The target is an IS200/IS605 family transposase from Oscillatoriophycideae, or possibly one domain of it. The site is mostly loops, with a short helical stretch, and mixes basic and aromatic side chains.

Target sequence: MARSLRAFAHSFCSIQIHMVFVTKYRHPVLTEQIESDLIELCRSICAKNRSYLIEAKADLEMKDHLHLLIDLAPDVAVSKIANTMKTVTSREIRKRYGAELKPYYWKPVFWKRGYCAVSGGGASLEVIKSYIQSQGKDD

Starting antibody Fv: VH: QVQLVQSGAEVKKPGSSVKVSCKASGYTFTDYVMHWVRQAPGQGLEWIGVIDPEEDAPAYNQKFKGRATITADKSTSTAYMELSSLRSEDTAVYYCARALSWYFDTLFAMGVWGQGTLVTVSS VL: QIQLTQSPSSLSASVGDRVTITCSASSSVKYMYWYQQKPGKAPKAWIYKTNKLVSGVPSRFSGSGSGTDYTLTISSLQPEDFATYYCQQVSYPSVTFGGGTKVEIK

Folding the sequences together gives this model.
Amino acid sequence: MARSLRAFAHSFCSIQIHMVFVTKYRHPVLTEQIESDLIELCRSICAKNRSYLIEAKADLEMKDHLHLLIDLAPDVAVSKIANTMKTVTSREIRKRYGAELKPYYWKPVFWKRGYCAVSGGGASLEVIKSYIQSQGKDD
Amino acid sequence: QVQLVQSGAEVKKPGSSVKVSCKASGYTFTDYVMHWVRQAPGQGLEWIGVIDPEEDAPAYNQKFKGRATITADKSTSTAYMELSSLRSEDTAVYYCARALSWYFDTLFAMGVWGQGTLVTVSS
Amino acid sequence: QIQLTQSPSSLSASVGDRVTITCSASSSVKYMYWYQQKPGKAPKAWIYKTNKLVSGVPSRFSGSGSGTDYTLTISSLQPEDFATYYCQQVSYPSVTFGGGTKVEIK
Repeated sequence: MARSLRAFAHSFCSIQIHMVFVTKYRHPVLTEQIESDLIELCRSICAKNRSYLIEAKADLEMKDHLHLLIDLAPDVAVSKIANTMKTVTSREIRKRYGAELKPYYWKPVFWKRGYCAVSGGGASLEVIKSYIQSQGKDD
Repeated sequence: QVQLVQSGAEVKKPGSSVKVSCKASGYTFTDYVMHWVRQAPGQGLEWIGVIDPEEDAPAYNQKFKGRATITADKSTSTAYMELSSLRSEDTAVYYCARALSWYFDTLFAMGVWGQGTLVTVSS
Repeated sequence: QIQLTQSPSSLSASVGDRVTITCSASSSVKYMYWYQQKPGKAPKAWIYKTNKLVSGVPSRFSGSGSGTDYTLTISSLQPEDFATYYCQQVSYPSVTFGGGTKVEIK
């Protein structure tokens, strides 16, 4: 289905961004429950920024990264929404799941520093895959 | 080439402190945790602690809590281990060791070792 | 804190022999790690995640085990394999080592 444009003042826009966050040390902590809460938080953050969360999914096998697809308002910086999402989700997940996370983290952290963000389309998935594979290089 | 180069041997009196340095090169210093391990003469290996340089986040073996201080200086890519209130049983070779990889299941696999620093504590 | 007991504490064997070193944990651990140390030198990572060889480690080495009982095996001992071998576990973020096994070549 063709994706619809959204109206912003005097314009119609569809600016889609693929985004990936990776857990600190790539711990497999993204359970179904944490994923559900992350999606809820990310959806709320998108809405507060006149943007729309199209899709969000944690990796089911490794449970160490979160994929987001966002229809971003044209006046919202990618870095702003990424940093807001990482800060808010880290704080809330650590608050809600402190006991479950304690064996994994000895300092109040959740996400690896940085993120990957690319414009939408099929080719963006290969860029994201390369980014994920590069995080925490093997010997 | 990944390298860890440690400061030279030290002779210390009981009750004093020692600070061993470990300069890293050949990789991005903040990407890997750094461990400290010691080995008394003729003895096995004993873990002192670890630091994540990105987070400035040390953790310690309970045995050394209160005496060991592990720090990192990102600007010089150098990790430090300071041991205070030295005793004769602290005589050992002290090693820094970088994690094998970033992954949680190899975070505590010590893949690259410094040459060691002999600390001798005697009156 | 999980204690690791290595056995034997020392052994002598001939070139070509199969050598097995054991490491027993006081309670179940997920993975075992192994280090080789030659006299006067720093340890070297040898085996990680129980059975994976560090790059450059000869294929005559293998690791196995689960739960509390783990082994390092050298299928055909070579002169360069004389060293002390240490096992290691992680009770995150705490680390303990076995007492070591000294391998001597006859």

All structures and binding changes here are computed predictions rather than measurements. Binder residues carry a VH or VL label, and unlabelled residues belong to the target. Numbering runs sequentially along each chain. Each variant is built on and compared with the incumbent, the best design so far.

## VH positions 104 and 108

Problem: What happens when CDR-H3 gives up two aromatic rings in VH p.Phe104Ile + p.Phe108Arg?

Solution: Predicted affinity falls, and the starting design stays. VH Phe104 pairs its backbone with Tyr25 and rests against His27 and Pro28, while VH Phe108 lies against Trp106. The variant cannot be placed reliably, so its contacts are unknown and neither mutation can be blamed alone.

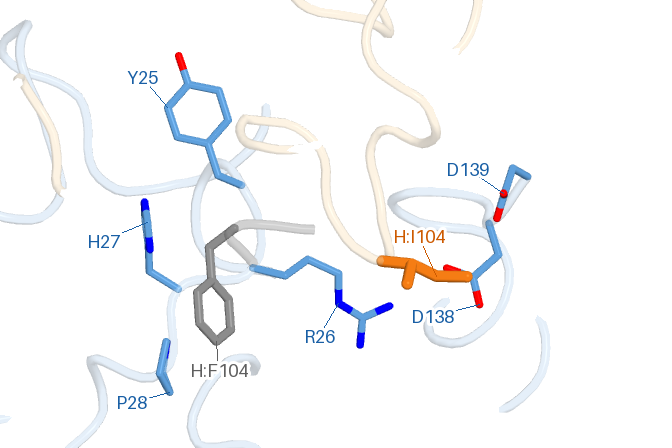
VH p.Phe104Ile overlaid on the earlier pose near Tyr25, His27 and Pro28, with the old side chain gray, the new one orange and target residues blue. Here and below, any dashes link polar atoms that lie close in one sampled model; the text goes by what most predictions agree on, which may be fewer bonds.

## VH position 107

Problem: Does moving a side-chain branch matter in VH p.Leu107Ile?

Solution: Predicted affinity is about the same, so leucine is retained. Both isomers pack against Tyr25 and Trp106, suggesting that either hydrophobic shape suits this aromatic patch.

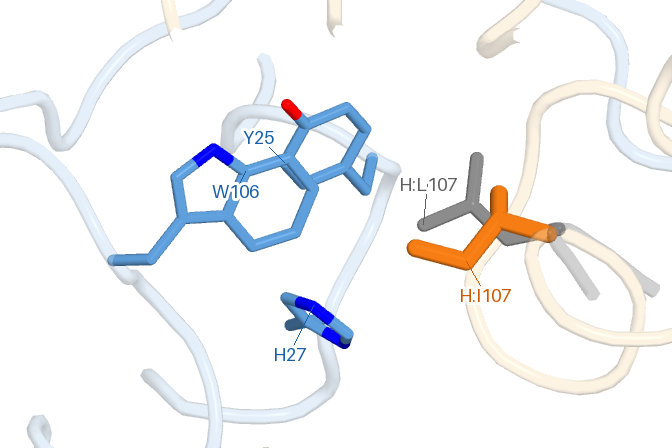
VH p.Leu107Ile with Tyr25, His27 and Trp106.

## VH position 56

Problem: What does a longer acid do in CDR-H2, with VH p.Asp56Glu?

Solution: The variant ranks roughly level, and the incumbent stands. Aspartate only grazes Lys107 and glutamate makes no lasting target contact, so little seems to depend on this side chain's length.

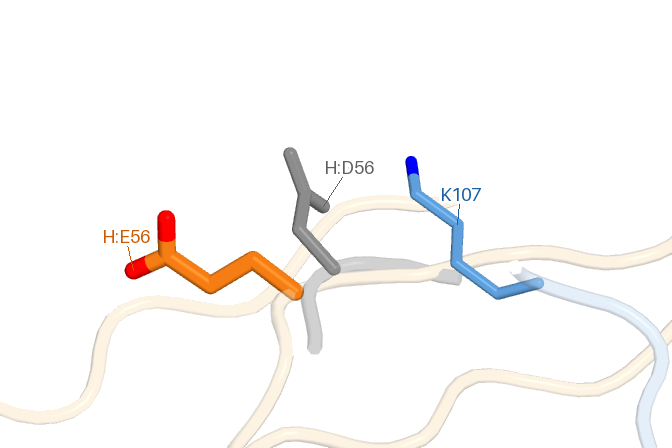
VH p.Asp56Glu beside Lys107.

## VH position 57

Problem: How does the neighbouring mutation VH p.Ala57Val fare?

Solution: It ranks worse and is dropped. VH Ala57 makes a backbone hydrogen bond to Trp106 and sits against Lys107. A branched valine may crowd this close approach, although its modelled pose is too uncertain to tell.

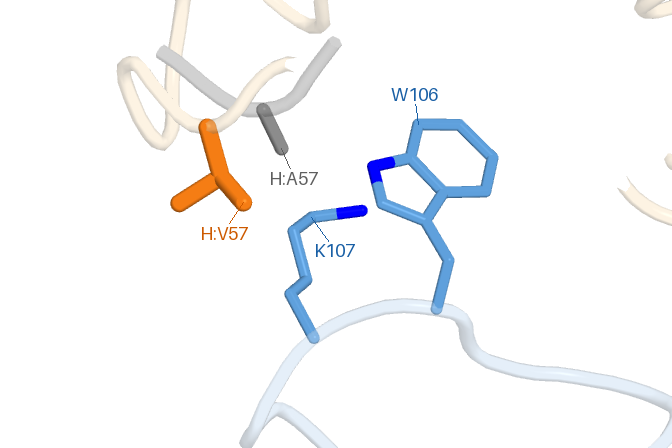
VH p.Ala57Val with Trp106 and Lys107.

## VH position 103

Problem: What follows when VH p.Tyr103Ile swaps a CDR-H3 ring for an aliphatic side chain?

Solution: Predicted affinity rises, making this the incumbent. Tyrosine packs against Arg26; isoleucine keeps that contact and adds Gly136. Next door, VH Phe104 now meets Arg26 too. The smaller residue may let the loop settle more snugly.

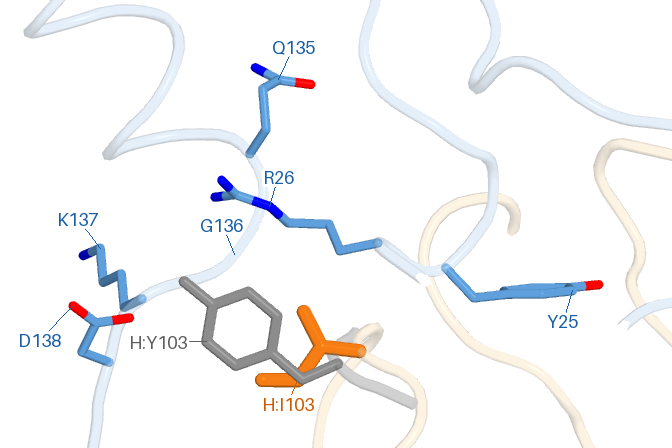
VH p.Tyr103Ile among Tyr25, Arg26, Gly136 and Lys137.

## VH positions 52 and 102

Problem: How does VH p.Asp52Phe + p.Trp102Asp, removing an acid from CDR-H2 and adding one to CDR-H3, compare?

Solution: It ranks far worse and is discarded. In the incumbent, VH Asp52 forms a salt bridge with Lys24 and a hydrogen bond to Tyr25. VH Trp102 hydrogen-bonds to the Gln135 backbone and touches Gln135 and Gly136. Phenylalanine cannot supply the acid's polar bonds, but no dependable pose emerges and the two effects cannot be separated.

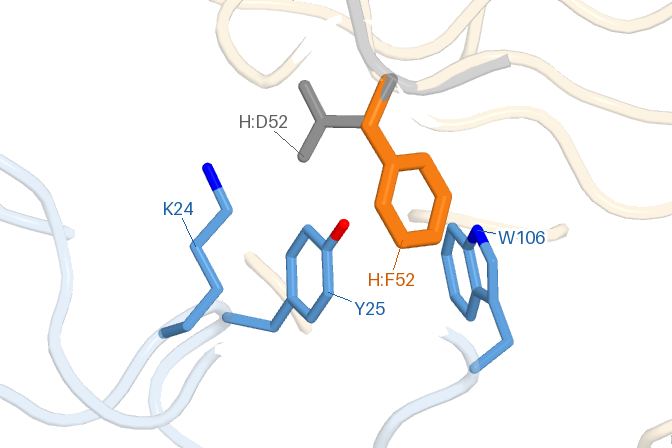
VH p.Asp52Phe overlaid on the earlier pose, with Lys24, Tyr25 and Trp106.

## VH position 55

Problem: What is the effect of trimming a CDR-H2 glutamate with VH p.Glu55Ala?

Solution: Predicted affinity decreases sharply, so glutamate stays. It forms salt bridges with Lys24 and Arg113, plus a backbone hydrogen bond to Lys107. The variant's placement is unresolved, but losing the charge that pairs with this basic patch is a likely cause.

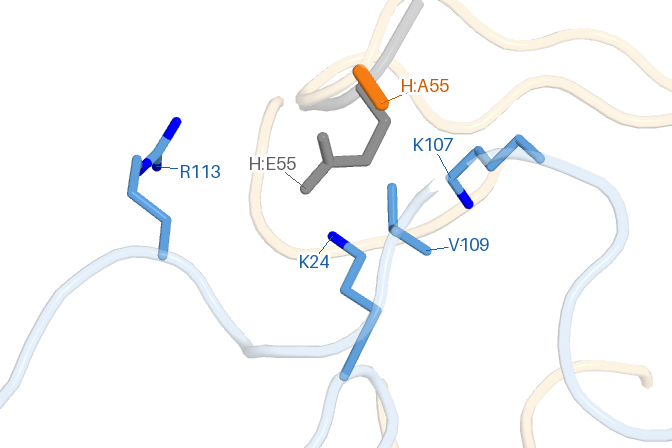
VH p.Glu55Ala with Lys24, Lys107, Val109 and Arg113.

## VH positions 59 and 102

Problem: What do two methionines do in VH p.Ala59Met + p.Trp102Met?

Solution: Predicted affinity increases, and both are carried forward. VH Met59 contacts Trp106 as alanine does, perhaps covering more of the ring. VH Met102 gives up tryptophan's contacts with Gln135 and Gly136 and leans on Tyr25 instead. Flexible methionine often fits well against aromatic rings, but either mutation could account for the gain.

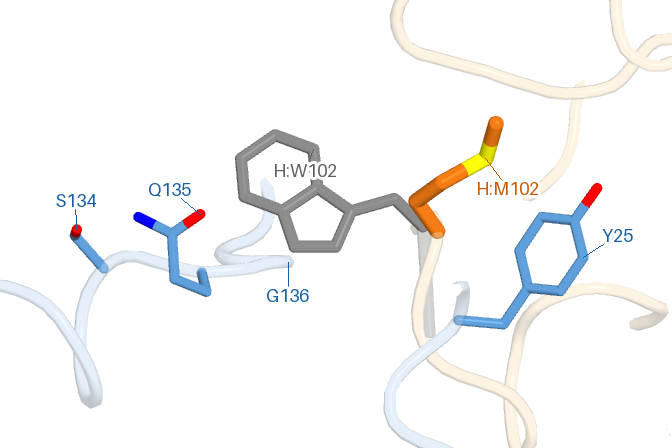
VH p.Trp102Met with Tyr25, Gln135 and Gly136.

## VH position 57 revisited

Problem: How does a large aromatic side chain compare in VH p.Ala57Trp?

Solution: The variant ranks worse, leaving alanine in place. Tryptophan preserves the backbone bond to Trp106 and the Lys107 contact, adds a hydrogen bond to the Trp106 backbone, and packs against Trp106 and Pro108. VH Asp52 even gains a salt bridge with Lys107. These contacts do not explain the loss.

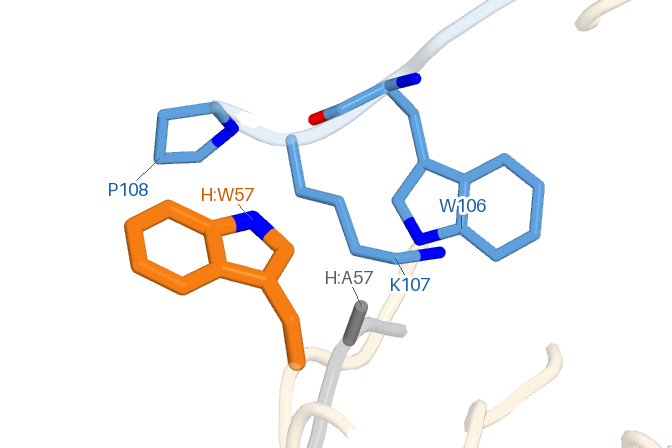
VH p.Ala57Trp with Trp106, Lys107 and Pro108.

## VH position 52 and VL position 92

Problem: What if one chain gains a ring and the other loses one, in VH p.Asp52Trp + VL p.Tyr92Ala?

Solution: Predicted affinity falls steeply, and neither mutation is kept. The pair removes the acid that engages Lys24 and Tyr25, along with the CDR-L3 ring lying against His27, Pro103, Tyr104 and Trp106. Either loss could matter, and the resulting complex is too uncertain to interpret.

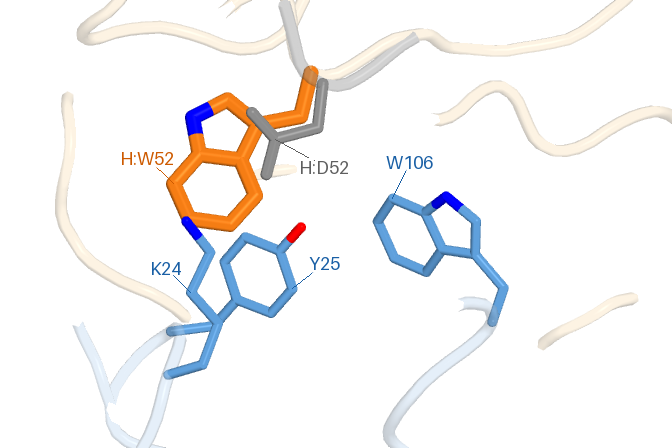
VH p.Asp52Trp superimposed on the earlier pose near Lys24, Tyr25 and Trp106.

## VL position 93

Problem: Does VL p.Pro93Thr in CDR-L3 change the ranking?

Solution: Predicted affinity holds about steady, and proline remains. Threonine reaches Trp106, whereas proline has no consistent target contact, yet the extra touch brings no clear benefit.

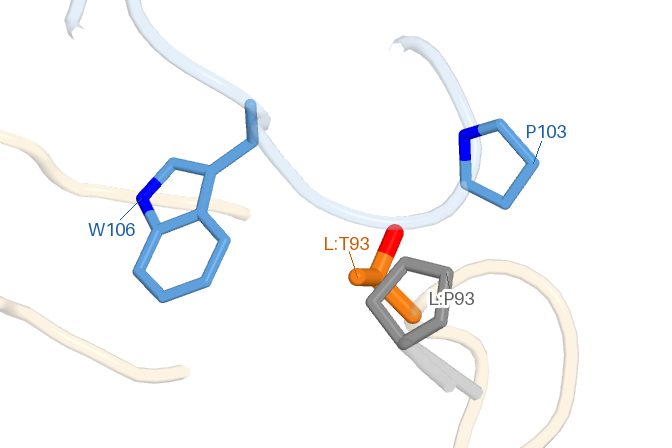
VL p.Pro93Thr with Pro103 and Trp106.

## VH position 52 alone

Problem: What does the single mutation VH p.Asp52Ile do?

Solution: It ranks far worse, so the incumbent continues. Although the variant has no trustworthy pose, a hydrocarbon side chain cannot reproduce the Lys24 salt bridge or the Tyr25 hydrogen bond. Losing them would also fit both earlier paired variants that replace this aspartate.

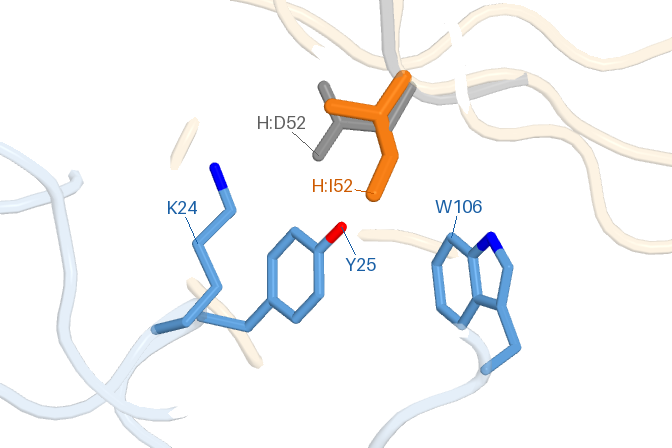
VH p.Asp52Ile placed on the earlier pose, with Lys24, Tyr25 and Trp106.

## VH positions 55 and 58

Problem: How does CDR-H2 respond to an amide and a ring, in VH p.Glu55Gln + p.Pro58Tyr?

Solution: There is a large decrease in predicted affinity, and the pair is set aside. Glutamine still packs against Lys24 and Val109, but a hydrogen bond to Lys24 replaces the salt bridges with Lys24 and Arg113. VH Tyr58 rests on Lys107, where proline only brushes Trp106, and VH Glu54 picks up a salt bridge with Arg113. Lost charge would agree with the alanine result at VH position 55, though replacing proline may also hurt.

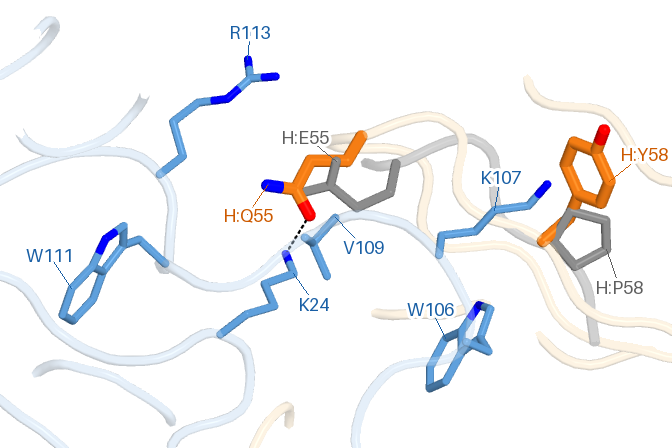
VH p.Glu55Gln + p.Pro58Tyr with Lys24, Trp106, Lys107, Val109 and Arg113.

## VH position 104 alone

Problem: What happens when a small acid replaces a CDR-H3 ring in VH p.Phe104Asp?

Solution: Predicted affinity rises substantially, and this becomes the incumbent. Aspartate keeps the backbone pairing with Tyr25 and the packing against His27 and Pro28. It loses the Arg26 contact but adds a hydrogen bond to His27. Nearby, VH Met102 pairs its backbone with Gly136, and VH Ile103 reaches Lys137. The gain may reflect both the new polar bond and a better-seated loop.

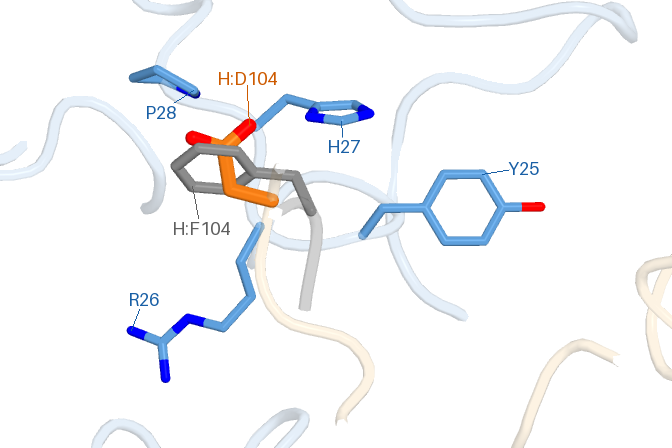
VH p.Phe104Asp with Tyr25, Arg26, His27 and Pro28.

## What the predictions favor

The best design carries VH p.Ala59Met + p.Trp102Met + p.Tyr103Ile + p.Phe104Asp. It ranks far better than the start, and its interface is modelled with confidence.

Final sequence: VH: QVQLVQSGAEVKKPGSSVKVSCKASGYTFTDYVMHWVRQAPGQGLEWIGVIDPEEDAPMYNQKFKGRATITADKSTSTAYMELSSLRSEDTAVYYCARALSMIDDTLFAMGVWGQGTLVTVSS VL: QIQLTQSPSSLSASVGDRVTITCSASSSVKYMYWYQQKPGKAPKAWIYKTNKLVSGVPSRFSGSGSGTDYTLTISSLQPEDFATYYCQQVSYPSVTFGGGTKVEIK

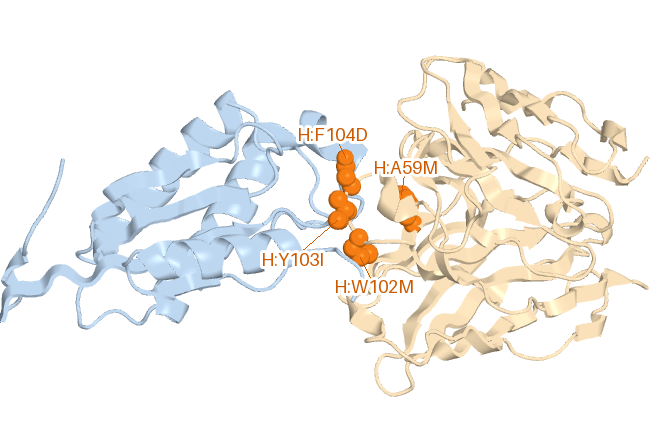
The final complex, with the target pale blue, the binder pale orange and side chains that differ from the start as orange spheres.

In CDR-H2, the predictions favor acids facing the target's basic patch: VH Asp52 for Lys24 and Tyr25, and VH Glu55 for Lys24 and Arg113, with VH Glu54 alongside. VH position 57 does better with small alanine than with valine or tryptophan.

Around Tyr25 and Trp106, the favored design offers hydrophobic and aromatic surfaces from VH Met59, VH Met102, VH Leu107, VH Phe108 and VL Tyr92, although the methionines are supported only as a pair. CDR-H3 does best with aliphatic VH Ile103 against Arg26 and Gly136, and a small hydrogen-bonding acid, VH Asp104, beside His27.

The predictions argue against neutralizing VH Asp52 or VH Glu55, enlarging VH Ala57, or choosing a side chain simply because it touches more of the target.